How can a small helical protein grip a surface that mixes acidic, basic and greasy side chains? Charged groups give up water when buried and need partners in return, while nonpolar groups need a close fit. This is the problem posed by our target, an immunity protein of a contact-dependent growth inhibition system from Paenibacillus.

Target sequence: MNFNKNDLTIRKLRELNGDMGEVISDEISPLSVWYAGIQNIQLLNLDDGDVAKLIRQNLILEFAIPESIRRLNQLPTAGKIYVGELMNSFNHIKCEFWTRNVICTKESCEFFKRLKSHPLLVHFQWELEEEKQDYFSDLKKMISTLEEVLKRIGG

The starting binder, a 71-residue minibinder: SEEERIEELIREAVSAYLEEYLRSKEPREVERKALDWVNDVGEQRGFSAETLKEIKRRVIEALRELAREAQ

The predicted pose of the binder on its target:
């Protein structure tokens, strides 16, 4: 995992991946406006919602995944739009990424399994039982996805 | 007025997501998409976090009510 790079801006992280192009906002697409707007912000200074959106959009995953895991270790329920948004964002990562990045997949699988017993998750005061059920259903889904990928590629 | 701007954003969000909401086997995920969209658009339009919380609540209520009526 690449925790040493989270003090770089989104633009610089893209450059490390070989993406030198200017991000153009078409002003009609809220997503394009958002992405253009975060280019000069350091990854470590993005809020949890912005990091979750990077993950959902499969953008700079090499950097966004380690940063997400760092945040989830501090607070498993991290999110902006809803409780658990950051954890659940991983369910939007394309399967191809997981199959191409075996070490990251193994580490992520071990991380999410350990997350189930994290003290801040176990003792979290859920406002609604529905929220709790959604969180653990999403977490189970993430673990199952990673286990299935690992079974296929390594037996 | 601010209330007119609030109601406009609510209508836009409902209009953008209602069809998907009615057809989806995962309506909670469509709600999450709608809220993410509302947050982005609302911040871009200068709404406060407090106002956006109310707009988000009203969008979800509207989607659920319209889905119930469609049954």
């Amino acid at each position: 995992m690449n925790f040493n790079k989270n003090d770089l801006t989104i633009r610089k992280l893209r450059e490390l991946n070989g993406d030198m192009g200017e991000v153009i906002s078409d002003e009609i697409s809220p997503l394009s406006v958002w992405y253009a707007g975060i280019q000069n912000i350091q990854l470590l200074n993005l809020d949890d919602g912005d990091v979750a959106k990077l993950i959902r959009q499969n953008l700079i995953l090499e950097f966004a995944i380690p940063e997400s895991i760092r945040r989830l270790n501090q607070l498993p329920t991290a999110g902006k739009i809803y409780v658990g948004e950051l954890m659940n964002s991983f369910n939007h990562i394309k399967c191809e990424f997981w199959t191409r990045n075996v070490i990251c997949t193994k580490e992520s699988c071990e991380f999410f399994k350990r997350l189930k017993s994290h003290p801040l998750l176990v003792h979290f005061q859920w406002e609604l039982e529905e929220e709790k059920q959604d969180y653990f259903s999403d977490l189970k889904k993430m673990i199952s996805t990673l286990e299935e990928v690992l079974k296929r590629i390594g037996g | 007025s601010e209330e007119e701007r609030i109601e406009e954003l609510i209508r836009e969000a409902v209009s953008a997501y209602l069809e998907e909401y009615l057809r989806s086997k995962e309506p909670r995920e469509v709600e999450r998409k709608a809220l993410d969209w509302v947050n982005d658009v609302g911040e871009q339009r200068g709404f406060s976090a407090e106002t956006l919380k109310e707009i988000k609540r009203r969008v979800i209520e509207a989607l659920r009510e319209l889905a119930r009526e469609a049954q």

Every structure and every outcome here is computed, not measured. The binder meets the target mainly through its second helix, and each design is made from, and compared with, the best design so far.

## Positions 36 and 44

What happens with D to Y at position 36 and Q to Y at position 44? Binder D36 forms salt bridges with target K53 and R56 but sits near the acidic E85. Binder Q44 hydrogen-bonds to the backbone of target P30 and touches V33.

Prediction: The pair is expected to help, and this becomes the best design so far. Y36 lies against target R56 and Y82, hydrogen-bonding to the latter. Y44 covers target E27, P30 and V33 and bonds to the E27 backbone. Elsewhere, binder R64 gains a salt bridge to target E130, while binder E29 and V41 lose contacts. Broader packing probably contributes, though neither tyrosine can be credited alone.

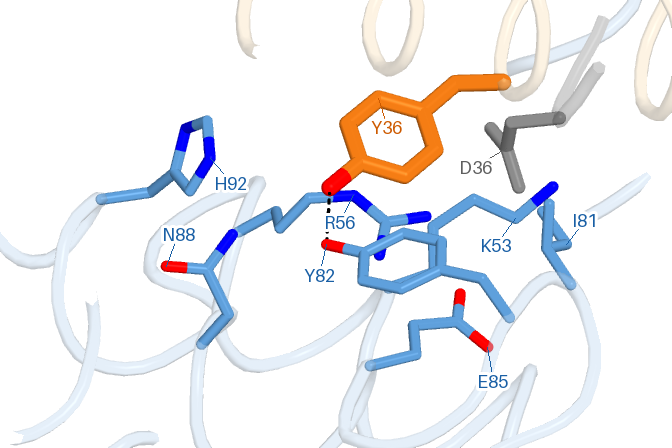
D to Y at position 36, with the old side chain gray, the new one orange, and target residues including K53, R56 and Y82 blue. Dashes in these pictures mark polar contacts in a single prediction; the text goes by what most predictions agree on, which may be fewer bonds.

## Position 35

Binder L35 rests against target I81. What does L to Q at position 35 do?

Prediction: It scores below the best design so far. Glutamine only grazes the isoleucine, and its polar amide is likely a poorer partner than leucine for a hydrocarbon side chain.

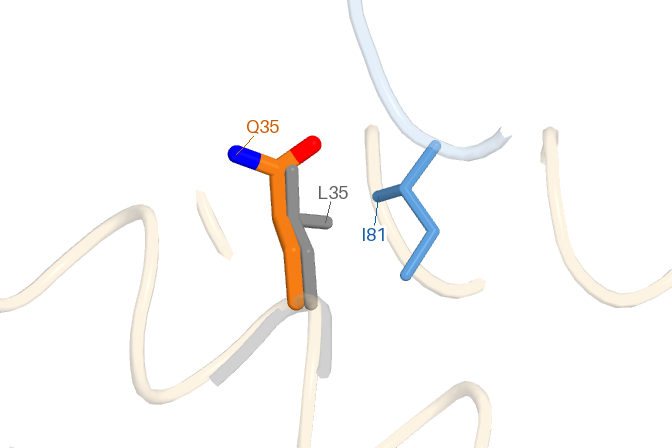
L to Q at position 35, with target I81.

## Position 43

What about E to L at position 43, where the binder's glutamate pairs with target K80?

Prediction: Binding is predicted to weaken sharply, and the binder can no longer be placed reliably. Leucine cannot answer the lysine's charge, which suggests that this salt bridge matters.

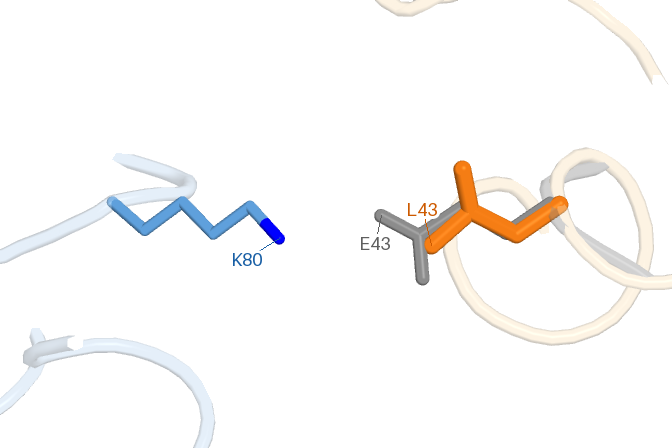
E to L at position 43 near target K80, with the variant laid onto the earlier design's pose.

## Position 26

Binder E26, in a loop, forms a salt bridge with target K141. How does E to Y at position 26 fare?

Prediction: The substitution is expected to hurt. Tyrosine finds no lasting partner on the target, so a charge pair seems to be given up for nothing.

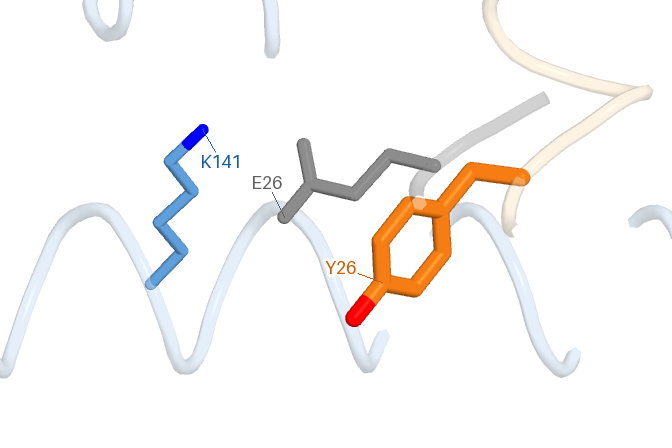
E to Y at position 26, with target K141.

## Positions 26 and 29

And E to F at position 26 together with E to D at position 29? Binder E26 pairs with target K141, while binder E29 lies near another acid, target D138.

Prediction: This design scores below the best design so far. F26 makes no stable contact. D29 takes over the bridge to target K141, but binder E31 now approaches the acidic target E130. Losing E26 may again be the cost, although the substitutions are not separated here.

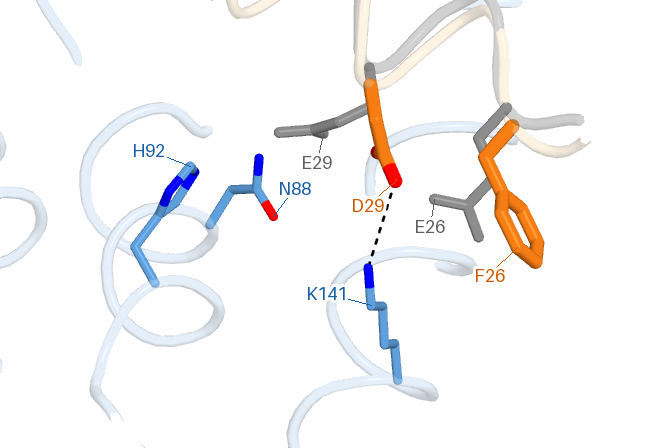
E to D at position 29 and E to F at position 26, with target N88, H92 and K141.

## Position 32

Binder R32 leans on target Y82 and forms salt bridges with D134 and D138. What follows from R to M at position 32?

Prediction: A large loss of binding is predicted, with no dependable arrangement of the complex. Methionine is long and flexible but uncharged, so the target's aspartates presumably need the positive group.

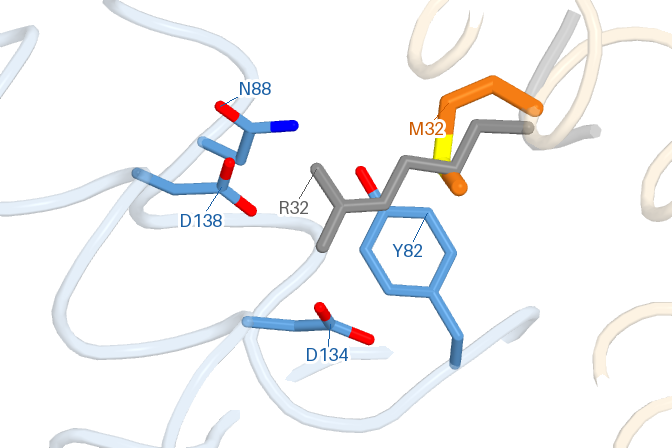
R to M at position 32, with target Y82, N88, D134 and D138.

## Positions 32 and 40

Now take R to Y at position 32 and D to S at position 40. Binder R32 meets target Y82, D134 and D138, and binder D40 pairs with target K53. What should we expect?

Prediction: The design scores far below the best design so far, and its placement is uncertain. Both substitutions remove a charge that had a partner. The methionine result suggests that losing R32 could be enough, leaving the serine's effect unknown.

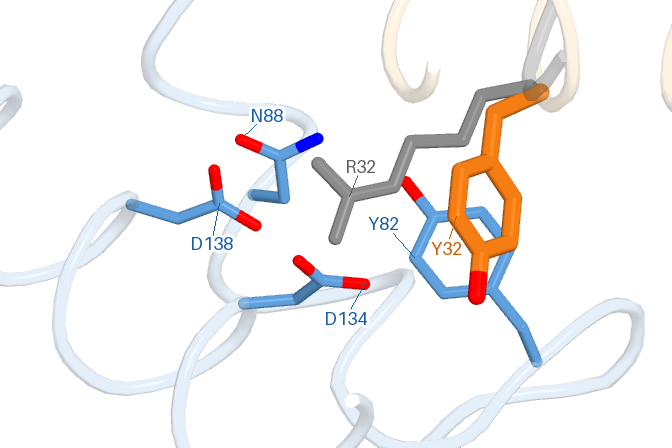
R to Y at position 32 near target Y82, D134 and D138, with the variant laid onto the earlier design's pose.

## Position 49

Binder A49, in the third helix, has no regular contact with the target. What comes of A to D at position 49?

Prediction: Binding is predicted to strengthen, and the substitution is carried forward. D49 reaches target K80, already paired with binder E43. The gain plausibly comes from adding a salt bridge without giving one up.

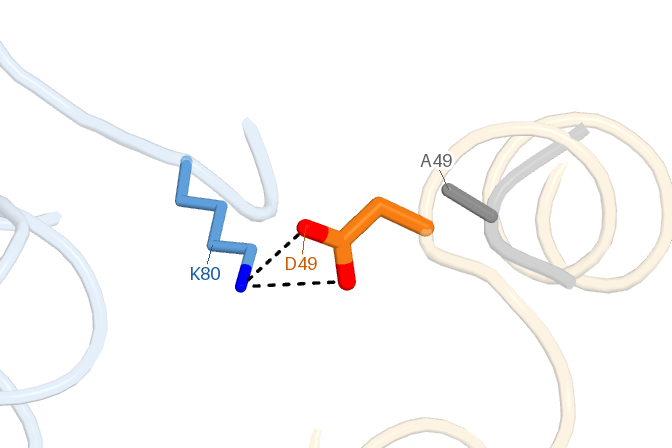
A to D at position 49, with target K80.

## Positions 36 and 64

How does the binder respond to Y to F at position 36 with R to K at position 64? Its Y36 contacts target R56 and hydrogen-bonds to Y82, and its R64 pairs with target E130.

Prediction: The pair is expected to hurt badly, and no trustworthy binding geometry emerges. Phenylalanine lacks the hydrogen-bonding hydroxyl, while lysine keeps the charge but has less reach than arginine. Either could be responsible.

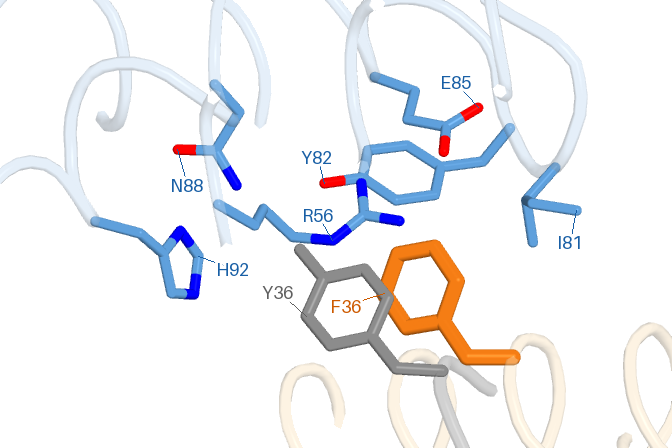
Y to F at position 36, with target residues including R56, I81 and Y82.

## Positions 15 and 39

Binder S15, in the first helix, does not engage the target, and binder N39 touches target I81. What do S to E at position 15 and N to F at position 39 bring?

Prediction: This design scores far above the best design so far and replaces it. E15 stays out of contact, while F39 lies against target I81. Binder K56 trades its packing with I81 for a hydrogen bond to that residue's backbone. A nonpolar ring against isoleucine is the likelier explanation, but E15 could contribute indirectly.

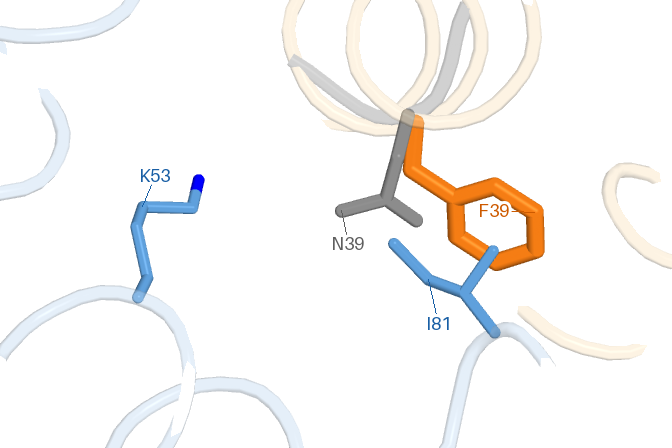
N to F at position 39, with target K53 and I81.

## Position 41

What is the effect of V to P at position 41, where the binder's valine only brushes target P30?

Prediction: Binding is predicted to weaken greatly. P41 does contact target P30, and binder E26 and D40 gain salt bridges, but binder Y44 loses its hold on target E27 and P30. Proline lacks a backbone NH and probably distorts the second helix.

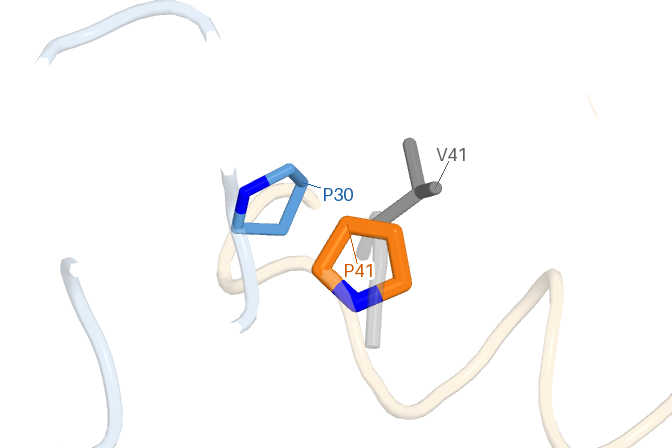
V to P at position 41, with target P30.

## Position 40

Binder D40 pairs with target K53. What does the extra methylene of D to E at position 40 do?

Prediction: The design scores about level with the best design so far and is not kept. E40 preserves the bridge and also touches target P30 and L31, while binder Y44 loses packing with target E27. These changes may cancel.

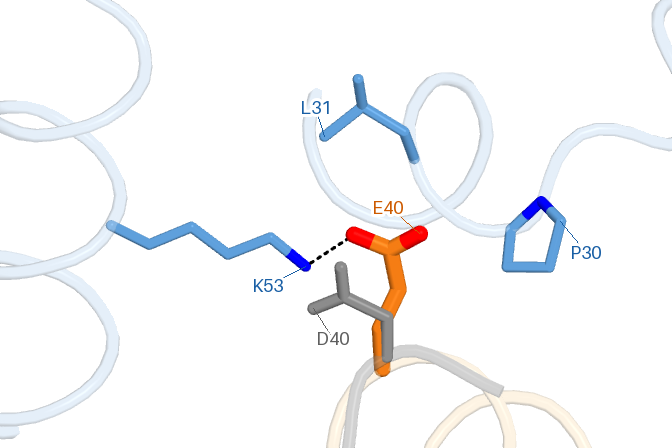
D to E at position 40, with target P30, L31 and K53.

## Positions 49 and 56

What of D to E at position 49 with K to R at position 56? Binder D49 bridges to target K80 near the acidic D47, and binder K56 bonds to the backbone of target I81.

Prediction: Little change in binding is expected, and neither substitution is adopted. E49 touches target K80 without the bridge and remains near D47. The new arginine keeps the backbone bond and adds packing with target I81, and binder K53 now touches target K80. Added packing may offset the lost bridge.

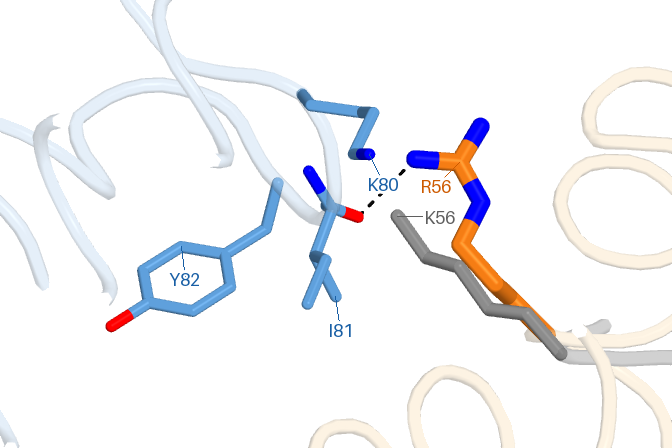
K to R at position 56, with target K80, I81 and Y82.

## Position 44

Binder Y44 covers target E27, P30 and V33 and bonds to the E27 backbone. How does Y to W at position 44 compare?

Prediction: The two score about the same, so tyrosine stays. W44 lacks the hydrogen bond but spreads over target I28, P30 and V33, suggesting that a broad ring is what this patch favors.

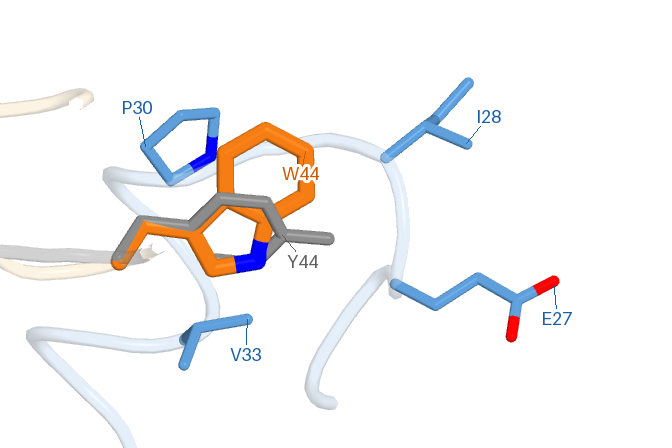
Y to W at position 44, with target E27, I28, P30 and V33.

## Positions 40 and 44

Binder D40 pairs with target K53, and binder Y44 lies across target E27, P30 and V33. Where do D to Q at position 40 and Y to K at position 44 lead?

Prediction: They are expected to hurt severely. Neither new residue holds on to the target, the binder settles differently, and its R28 loses target E130. Lysine seems ill suited to a largely nonpolar patch, though an acid is removed at the same time.

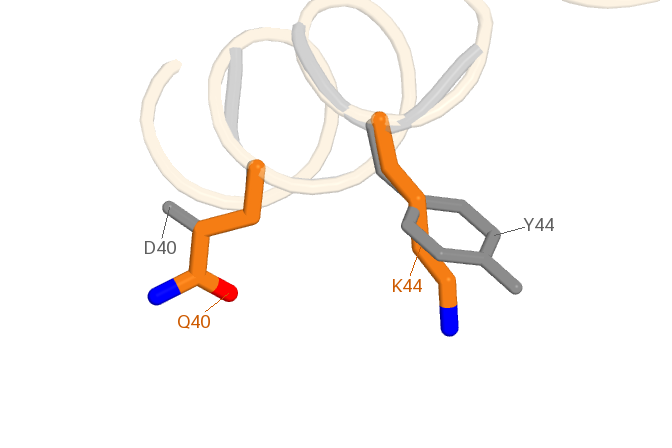
Y to K at position 44 and D to Q at position 40, with the old binder laid onto the new pose and no target residue close enough to draw.

## Position 36

What happens with Y to M at position 36, where the binder's tyrosine meets target R56 and Y82?

Prediction: The design falls far below the best design so far. M36 still touches target R56 but loses both packing and hydrogen bonding with Y82. Together with the phenylalanine design, this suggests that tyrosine's hydroxyl matters, perhaps along with its ring.

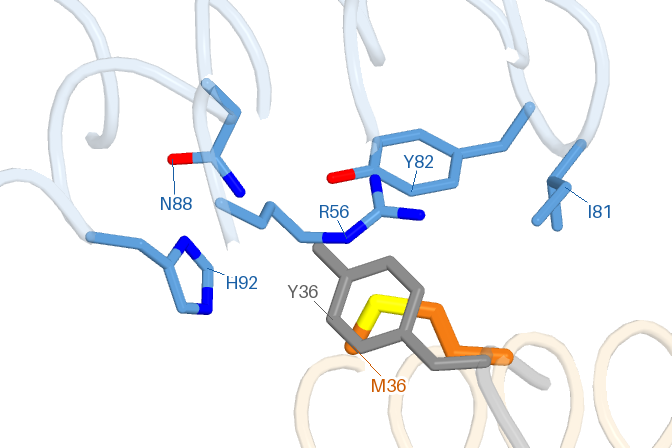
Y to M at position 36, with target residues including R56, I81 and Y82.

## Positions 40 and 41

Consider D to Q at position 40 with V to W at position 41. Binder D40 pairs with target K53, and binder V41 skims target P30. What results?

Prediction: Binding is predicted to be roughly unchanged, and the pair is not kept. Q40 hydrogen-bonds to target K53 and touches P30 and L31, while W41 rests on target P30. This points toward K44 as the earlier problem, unless tryptophan is compensating for the glutamine here.

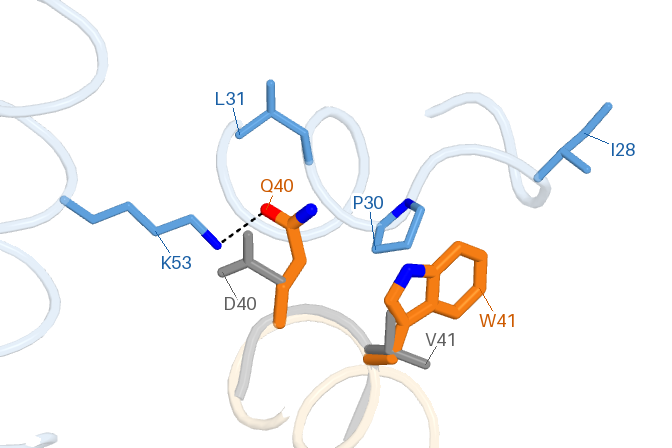
D to Q at position 40 and V to W at position 41, with target I28, P30, L31 and K53.

## Positions 32 and 36

Binder R32 pairs with target D134 and D138, binder Y36 touches target R56, and both contact target Y82. What about R to I at position 32 with Y to R at position 36?

Prediction: Binding is predicted to weaken drastically, with no convincing placement of the binder. Isoleucine cannot pair with the aspartates, and the new arginine may be repelled by target K53 and R56. Their separate costs are unknown.

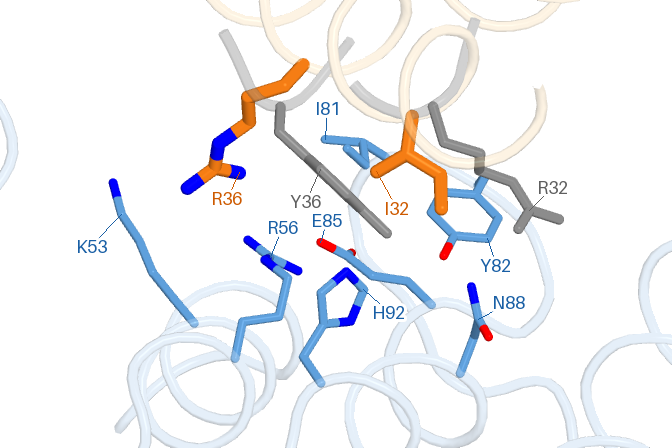
Y to R at position 36 and R to I at position 32, with target residues including K53, R56 and Y82.

## Position 39

Binder F39 lies against target I81. What does F to V at position 39 do?

Prediction: It scores far below the best design so far. V39 touches target R56 and I81, but the binder moves, its R32 leaving target Y82 and its R28 losing the bridge to target E130. Since the asparagine design also scores lower, phenylalanine's bulk probably helps seat the helix.

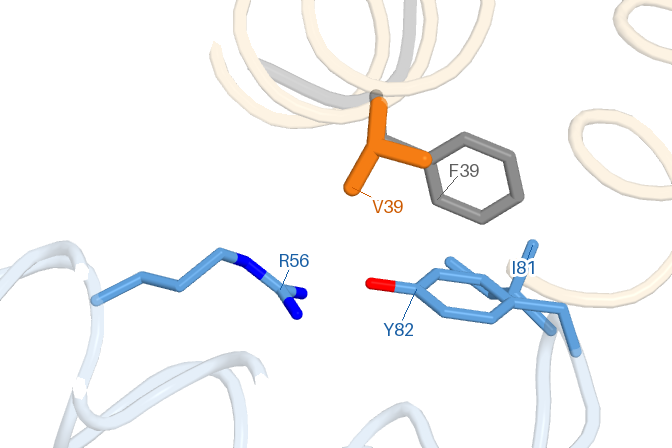
F to V at position 39 near target R56, I81 and Y82, with the old binder laid onto the new pose.

## What this target wants

The best design overall carries E15, Y36, F39, Y44 and D49. It scores far above the start, and its interface is predicted with confidence.

Its sequence: SEEERIEELIREAVEAYLEEYLRSKEPREVERKALYWVFDVGEYRGFSDETLKEIKRRVIEALRELAREAQ

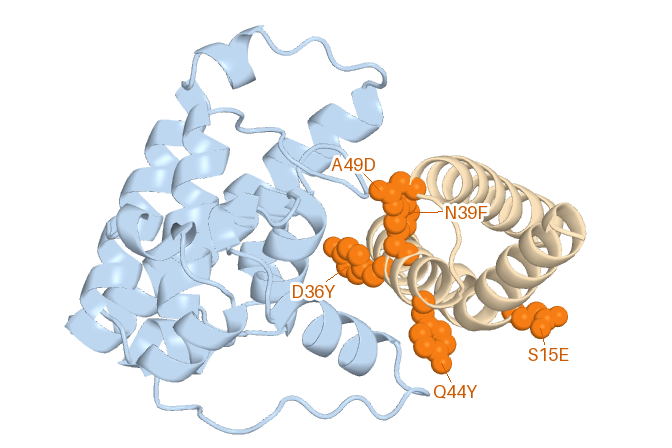
The whole final complex, with the target pale blue, the binder pale orange, and side chains that differ from the start as orange spheres.

The predictions favor a second helix that combines close packing with matched charges. For packing, they favor leucine at binder position 35 and phenylalanine at 39 against target I81, tyrosine at 36 bonding to target Y82, and tyrosine or tryptophan at 44 over target P30 and V33.

For charge, they favor arginine at binder position 32 facing target D134 and D138, and acids at 43 and 49 beside target K80. Binder R28 and R64 also pair with target E130, though neither is tested alone. Position 40 accepts aspartate or glutamate opposite target K53, and glutamine when accompanied by W41.

The predictions argue against removing the charge at binder position 32 or 43, replacing L35 with glutamine, shrinking F39, or putting proline at 41. They also disfavor aromatic residues at 26 and, less certainly, basic residues at 36 or 44.